Designing a Minibinder for a Clostridiaceae C40 Peptidase

The starting design is a 71-residue minibinder of four strands and two helices, with no reliably predicted position on its target, a C40 family peptidase from Clostridiaceae. All structures and binding outcomes here are computed, not measured.

Target sequence: MWKIWGDGFLKVKVNDTYGYLPVEGSATVTATDEETLKALEEKAQAQSTVNFRQSIVTYALQFVGGRYSYGGSDPHTGVDCSGFTRYVMQHAAGLSISRSSGGQASQGRSVSADQMRPGDLIFYGSGSSINHVAMYIGNGEVVHSSTYSTGIKTSPWNYRTPVKIVNVLGD

Starting binder: QKEYEIYRMSDNYYFYFQLKDGKWVLYRLVEADGELYLVATQLAVGDTIEEALEKYFKKNPFFKRIYEKNQ

Backbone model:
């Protein structure tokens, strides 16, 4: 253990040196080799990413049962497919994306189906033409404002063949 | 006159700021299995804590969104 609890300083070892890290409150700081530290850092970053993406999905899922409305932009009163994803990203992620599904499809990095993560957007259409968007929520499912008759609901991610899958969140 | 600060970015991820030679240097603290690890790589440097953090977030907008959501 390389730290000093409760004294306003932590003793740390990074590589081959010792130092004192001034802090408030108590904490445990453990030094380790560079390779292990990189792995732990990557794990912590990944967990923060997972938690954030889950919070976006949880936010989106509150609207299941809501109304579809062509041109609608607010799931409380009625929303179309790209209006729903835009609203969710703005309010849950602080991210502004295009009003149209076609525009949204160009606002990030394309990912393969085996690499998609909750919060990624899945685009559907005819050929290369995009006419629908949904948000991947994990476990092979999406949430979307689907049709006038079905509203905001979940569906299998491949209920239609996806044209493109995009990471719009930038991680 | 503090010479350090810790901001929580998320459950497992903290910002540590240290005043060094008149500048605020931003580092990362990561939590795993109840232990806290200091990553010695300097993430940003600024004349103030806020400036250092803004420089980091300009390069890392995804983590800016995580930070802001957790506030």
């Amino acid at each position: 253990m390389w730290k000093i609890w409760g004294d306003g300083f932590l003793k740390v070892k990074v590589n081959d040196t010792y130092g004192y890290l001034p802090v408030e409150g108590s904490a445990t700081v453990t030094a380790t080799d560079e390779e292990t530290l990189k792995a732990l850092e990557e794990k912590a970053q990944a967990q923060s990413t997972v938690n954030f993406r889950q919070s976006i999905v949880t936010y989106a899922l509150q609207f299941v049962g809501g109304r579809y409305s062509y041109g609608g932009s607010d799931p409380h009163t009625g929303v179309d497919c790209s209006g729903f994803t835009r609203y969710v990203m703005q309010h849950a992620a602080g991210l502004s994306i295009s009003r149209s599904s076609g525009g949204q499809a160009s606002q990030g990095r394309s990912v393969s189906a085996d690499q998609m993560r909750p919060g990624d957007l899945i685009f559907y259409g005819s050929g290369s033409s995009i006419n629908h968007v949904a948000m991947y929520i994990g476990n092979g499912e999406v949430v979307h404002s689907s049709t006038y008759s079905t509203g905001i609901k979940t569906s299998p991610w491949n209920y239609r063949t996806p044209v493109k899958i995009v990471n719009v969140l930038g991680d | 006159q503090k010479e350090y600060e810790i901001y929580r970015m998320s459950d497992n991820y903290y910002f540590y700021f240290q005043l060094k030679d008149g500048k605020w240097v931003l580092y990362r603290l990561v939590e795993a299995d109840g232990e806290l690890y200091l990553v010695a790589t300097q993430l940003a440097v600024g004349d103030t804590i806020e400036e250092a953090l803004e420089k980091y977030f300009k390069k890392n907008p995804f983590f800016k969104r995580i930070y802001e959501k957790n506030q």

Each candidate makes replacements in the binder and is compared with the parent sequence, the best design so far.

1. What does phenylalanine do in place of Leu29, a third-strand residue with no dependable contacts to inspect? Computed binding is essentially unchanged. The binder still finds no settled position, and the starting design remains the parent.

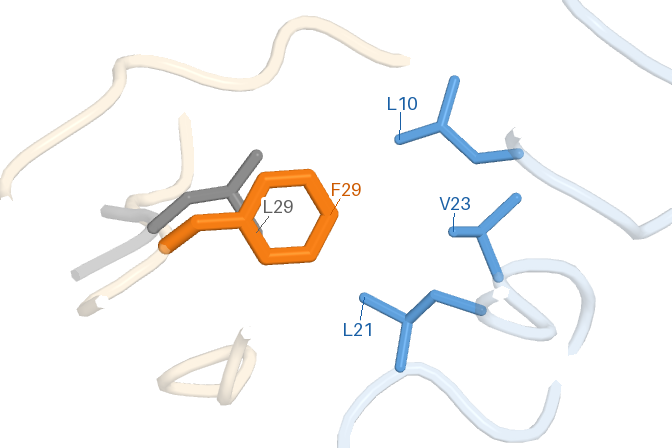
Phenylalanine in place of Leu29 near target Leu10, Leu21 and Val23, with the old side chain gray, the new one orange and target residues blue. Each close-up shows one of several predicted models, with close polar atoms joined by dashes; the text goes by what most predictions agree on, which may be fewer bonds.

2. With the binder still unplaced, what follows from arginine in place of first-strand Tyr7 and methionine in place of second-strand Tyr13? The pair is expected to enhance affinity greatly and becomes the parent sequence. Met13 rests against target Ala44 and Gln45, while Arg7 makes no lasting contact. Flexible methionine may fit this helix surface well, but neither replacement is tested alone.

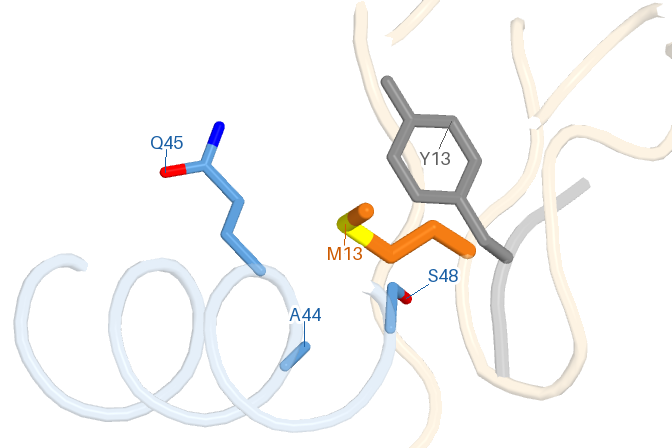
Methionine in place of Tyr13, with target Ala44, Gln45 and Ser48.

3. Fourth-strand Leu36 grazes target Leu21, Thr28 and Thr30. How does valine fare in its place? Predicted affinity holds level, and leucine stays. The shorter valine loses those faint contacts, which apparently contribute little at this stage.

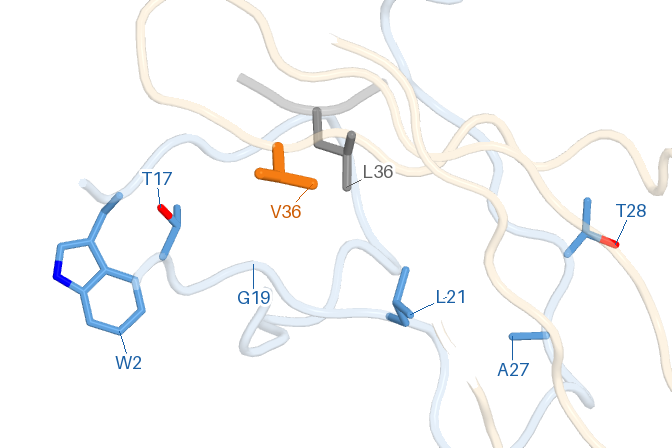
Valine in place of Leu36, with target residues including Leu21 and Thr28.

4. Phe62, in the second helix, lies against target Thr49, Phe52, Leu169, Gly170 and Asp171. What happens with proline in its place? The predicted loss is large, and the candidate is dropped. The binder can no longer be placed reliably, probably because proline removes a broad aromatic surface and may also distort the helix.

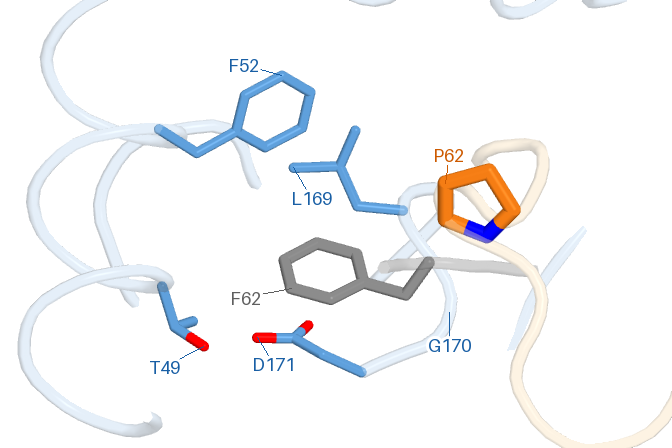
Proline in place of Phe62, overlaid on the parent's pose with target Thr49, Phe52, Leu169, Gly170 and Asp171.

5. Second-strand Tyr14 stacks against and hydrogen-bonds to target Trp2, while third-strand Glu31 has no regular partner. What about lysine in place of Tyr14 and alanine in place of Glu31? Computed binding hardly moves, so the parent stands. Neither new residue holds the target, but the binder shifts and its Leu36 meets target Val29. The Trp2 contact seems dispensable.

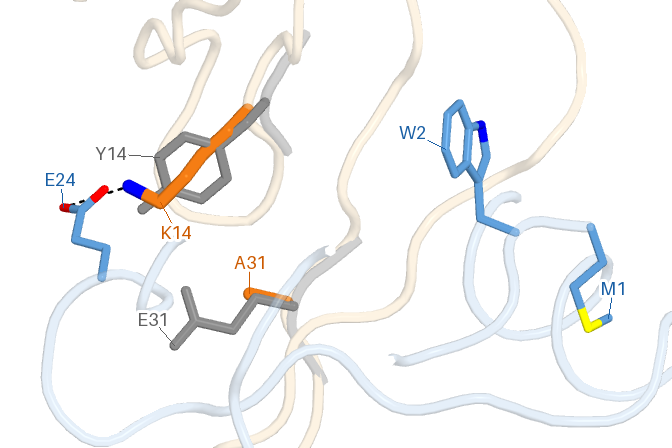
Lysine in place of Tyr14 and alanine in place of Glu31, with target Met1, Trp2 and Glu24.

6. Fourth-strand Tyr37 covers target Thr30, Leu37 and Leu40, and second-helix Phe63 meets target Gln45. How do asparagine in place of Tyr37 and tyrosine in place of Phe63 perform? This is a much poorer predicted binder and is set aside. Tyr63 keeps its contact, and binder Leu38 gains a backbone hydrogen bond to target Lys13, but Asn37 reaches only Leu40. Lost coverage of the leucine patch is the likelier cause.

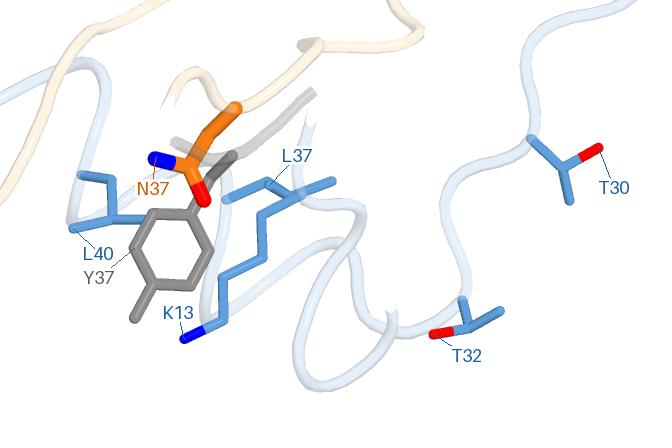
Asparagine in place of Tyr37, with target Lys13, Thr30, Thr32, Leu37 and Leu40.

7. Tyr14 still engages target Trp2, and fourth-strand Glu35 brushes target Thr30. What comes of phenylalanine in place of Tyr14 and lysine in place of Glu35? Computed binding goes up, and both enter the parent sequence. Phe14 lets go of Trp2, while Lys35 settles against Thr30. Lysine's long hydrocarbon stem may suit the threonine, though its share of the gain is not isolated.

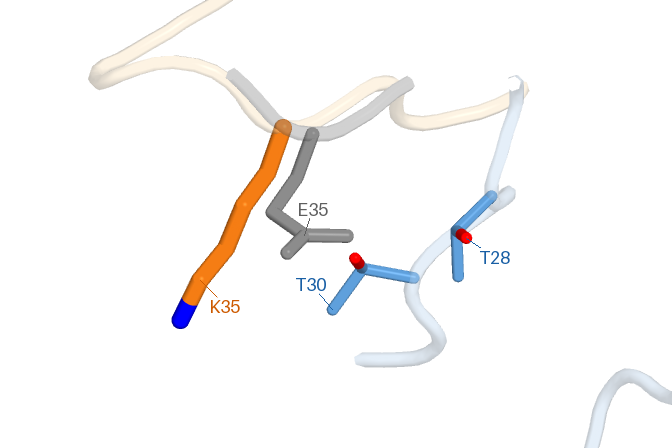
Lysine in place of Glu35, with target Thr28 and Thr30.

8. First-strand Ser10 hydrogen-bonds to target Ser48, and loop residue Asn12 skims target Ala44 and Gln47. What is the effect of glutamine in place of each? The pair is expected to reduce affinity and is not kept. Gln10 touches Ser48 without the hydrogen bond, and Gln12 only grazes Ala44. Binder Leu36 and Arg65 gain contacts, yet these may not repay a bond that fits short serine.

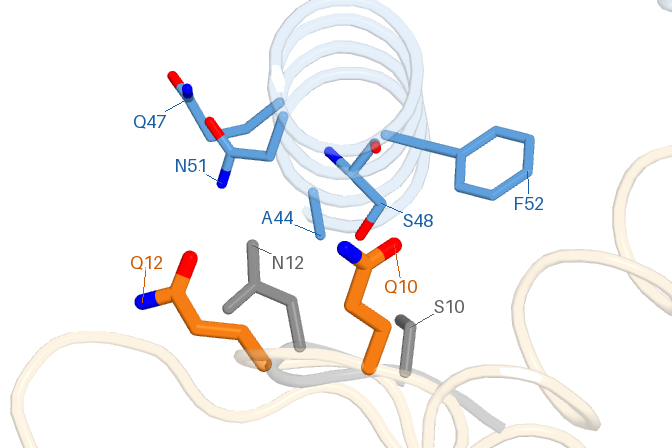
Glutamine in place of Ser10 and Asn12, with target Ala44, Gln47, Ser48, Asn51 and Phe52.

9. Second-strand Lys20 has no stable partner, whereas Tyr37 now spans target Thr30, Thr32, Leu37 and Leu40. What if leucine goes in place of Lys20 and glutamate in place of Tyr37? The result is computed to be strongly unfavorable, leaving the parent unchanged. Leu20 finds no partner and Glu37 scarcely reaches target Leu37. Binder Val30 and Val39 lose their hold on the two leucines, although Asn12 gains a hydrogen bond to target Ser48. As with asparagine, a smaller polar residue seems ill suited to this greasy patch.

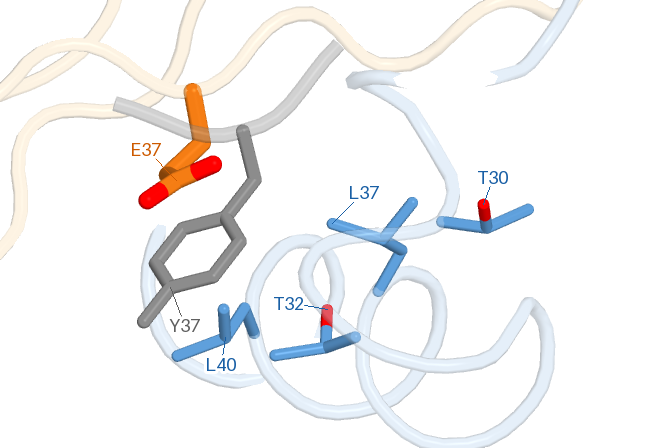
Glutamate in place of Tyr37, with target Thr30, Thr32, Leu37 and Leu40.

10. Asn12 lightly touches target Ala44 and Gln47, and Leu29 now leans on target Leu21. How do aspartate in place of Asn12 and phenylalanine in place of Leu29 fare? Computed binding goes down, and neither is retained. Asp12 only brushes Ala44, and Phe29 loses Leu21. Binder Arg28 stops packing against target Glu41, while Arg65 gains target Phe52. The ring may fit poorly where leucine sits, but either replacement could be responsible.

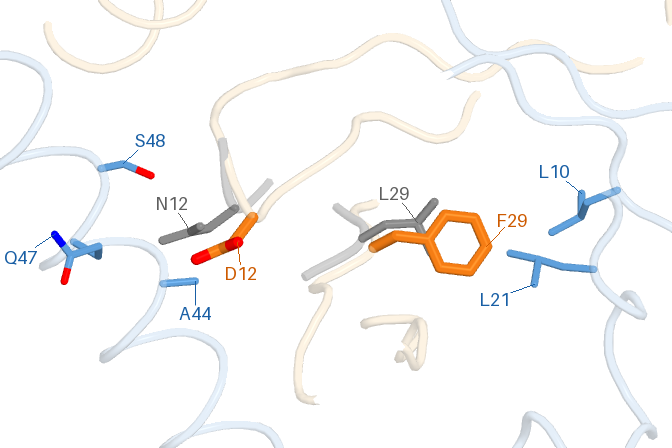
Aspartate in place of Asn12 and phenylalanine in place of Leu29, with target Leu10, Leu21, Ala44, Gln47 and Ser48.

11. First-strand Tyr4 rests on target Phe9 and Pro22. What does lysine do in its place? There is no clear predicted gain or loss, so tyrosine stays. Lys4 makes no persistent contact and the binder shifts, suggesting that this aromatic contact is optional.

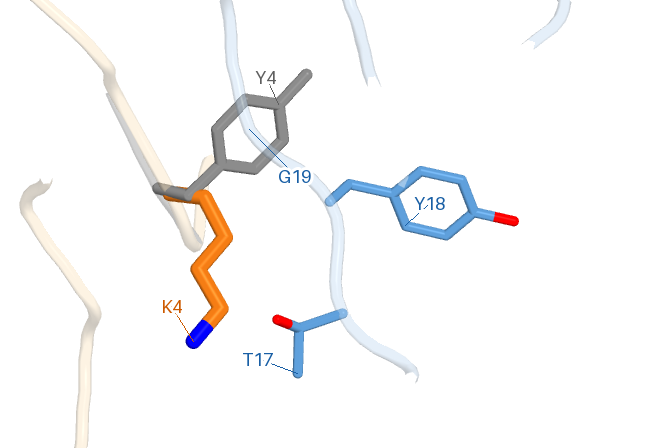
Lysine in place of Tyr4, with the old binder overlaid on the new pose beside target Thr17, Tyr18 and Gly19.

12. Asn12 sits at the edge of target Ala44 and Gln47, and fourth-strand Leu38 contacts target Val14. What about lysine in place of Asn12 and valine in place of Leu38? Predicted affinity falls sharply, and the parent is kept. Lys12 grazes Ala44, Val38 switches to target Val12 and Leu21, and binder Leu36 and Arg65 gain contacts. These changes do not explain so large a loss.

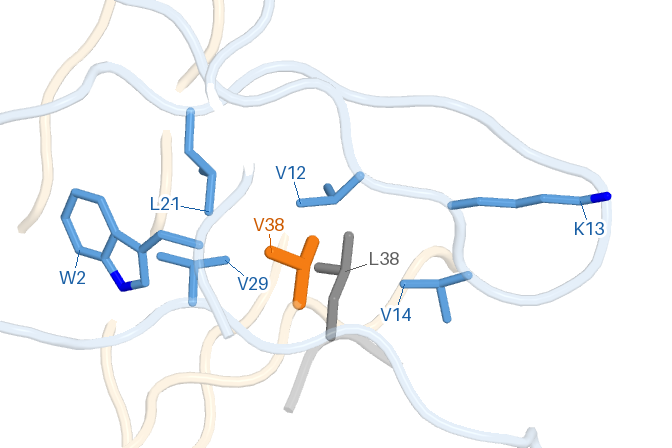
Valine in place of Leu38, with target residues including Val12, Val14 and Leu21.

13. In the second helix, Arg65 lies against target Leu95, while Lys69 runs along target Phe52 and hydrogen-bonds to the target's Ala92 backbone. What follows from isoleucine in place of Arg65 and glycine in place of Lys69? A large predicted loss rules the pair out. The binder has no dependable position, plausibly because both long side chains are gone and glycine loosens the helix.

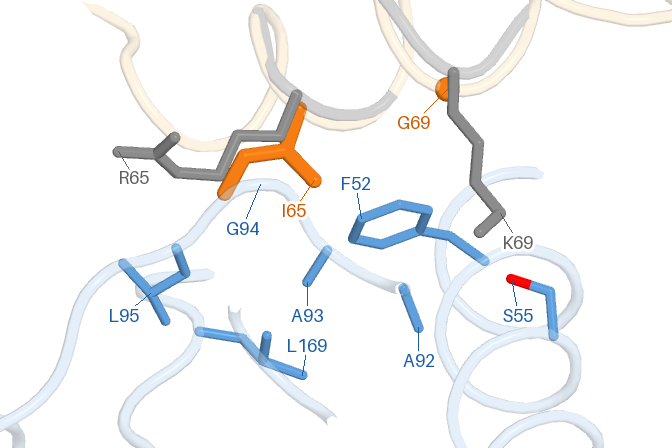
Isoleucine in place of Arg65 and glycine in place of Lys69, overlaid on the parent's pose with target residues including Phe52, Ala92 and Leu95.

14. Leu38 touches target Val14, and Phe62 bridges target Thr49, Phe52 and residues 169 to 171. How do methionine in place of Leu38 and histidine in place of Phe62 compare? The candidate is a far poorer predicted binder and is discarded. The binder shifts, Met38 moves to target Val29, and His62 keeps only Gly170 and Asp171. Binder Val39 loses target Leu37, while Arg65 gains target Phe52. Histidine is probably too polar for this site, though Met38 may contribute.

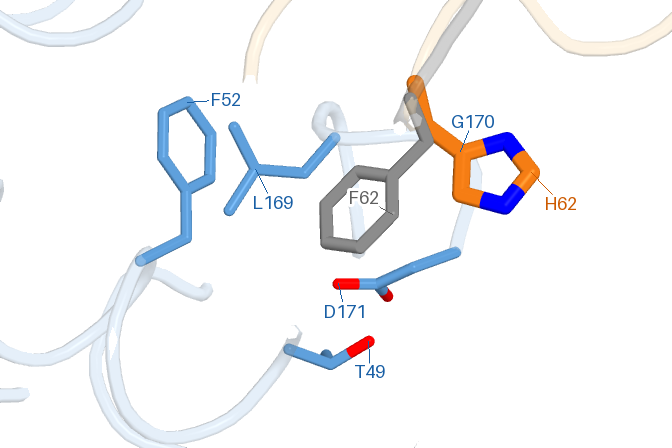
Histidine in place of Phe62, with target Thr49, Phe52, Leu169, Gly170 and Asp171.

15. Third-strand Tyr27 has no consistent contact with the target. What does histidine do in its place? It is computed to be favorable and joins the parent sequence. His27 makes no firm contact either, but the binder shifts: its Ile6 meets target Tyr20 and its Asp11 hydrogen-bonds to target Ser48. Binder Arg28 and Val30 give up packing against target Glu41, and Val30 also leaves target Leu40. The benefit appears indirect.

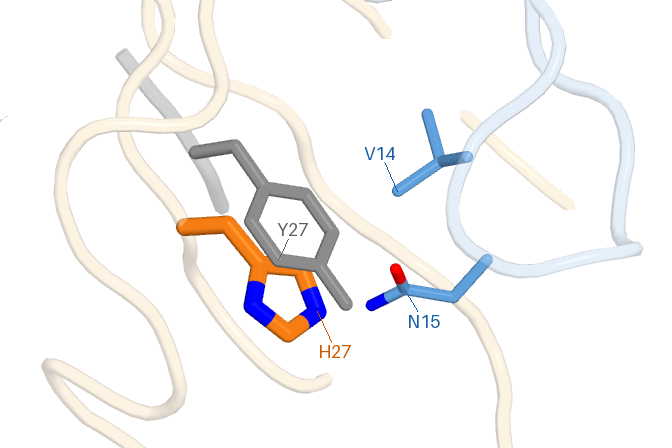
Histidine in place of Tyr27, with target Val14 and Asn15.

That candidate is the best overall. It carries Arg7, Met13, Phe14, His27 and Lys35, has a confidently modelled interface, and is a far better predicted binder than the starting design.

Final binder: QKEYEIRRMSDNMFFYFQLKDGKWVLHRLVEADGKLYLVATQLAVGDTIEEALEKYFKKNPFFKRIYEKNQ

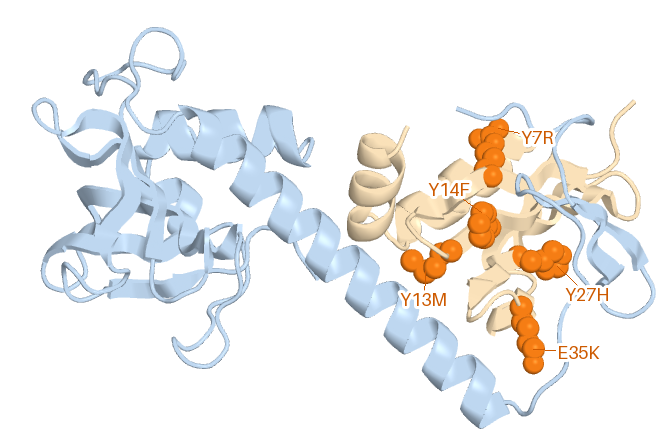
The final complex, with the target pale blue, the binder pale orange and side chains that differ from the start as orange spheres.

The predictions favor two aromatic anchors on the binder: Phe62 against target Thr49, Phe52 and Leu169, and Tyr37 across target Thr30, Thr32, Leu37 and Leu40. Long side chains at binder positions 65 and 69 reach target Leu95, Phe52 and the Ala92 backbone.

Along the target's helical surface, the model favors nonpolar binder residues (Met13, Val30, Val39, Phe63 and Ile66), with short polar Ser10 and Asp11 hydrogen-bonding to target Ser48 and binder Arg28 forming a salt bridge with target Glu41. At the edge, binder Lys35 and Leu36 engage target Thr30, while binder Tyr4 and Ile6 meet target Tyr20.

The predictions argue against proline at position 62, smaller polar residues at either anchor, and shortening Arg65 and Lys69 together. Every candidate that replaces binder Asn12 or Leu38 also fares worse, though always with a second replacement, so caution there is provisional.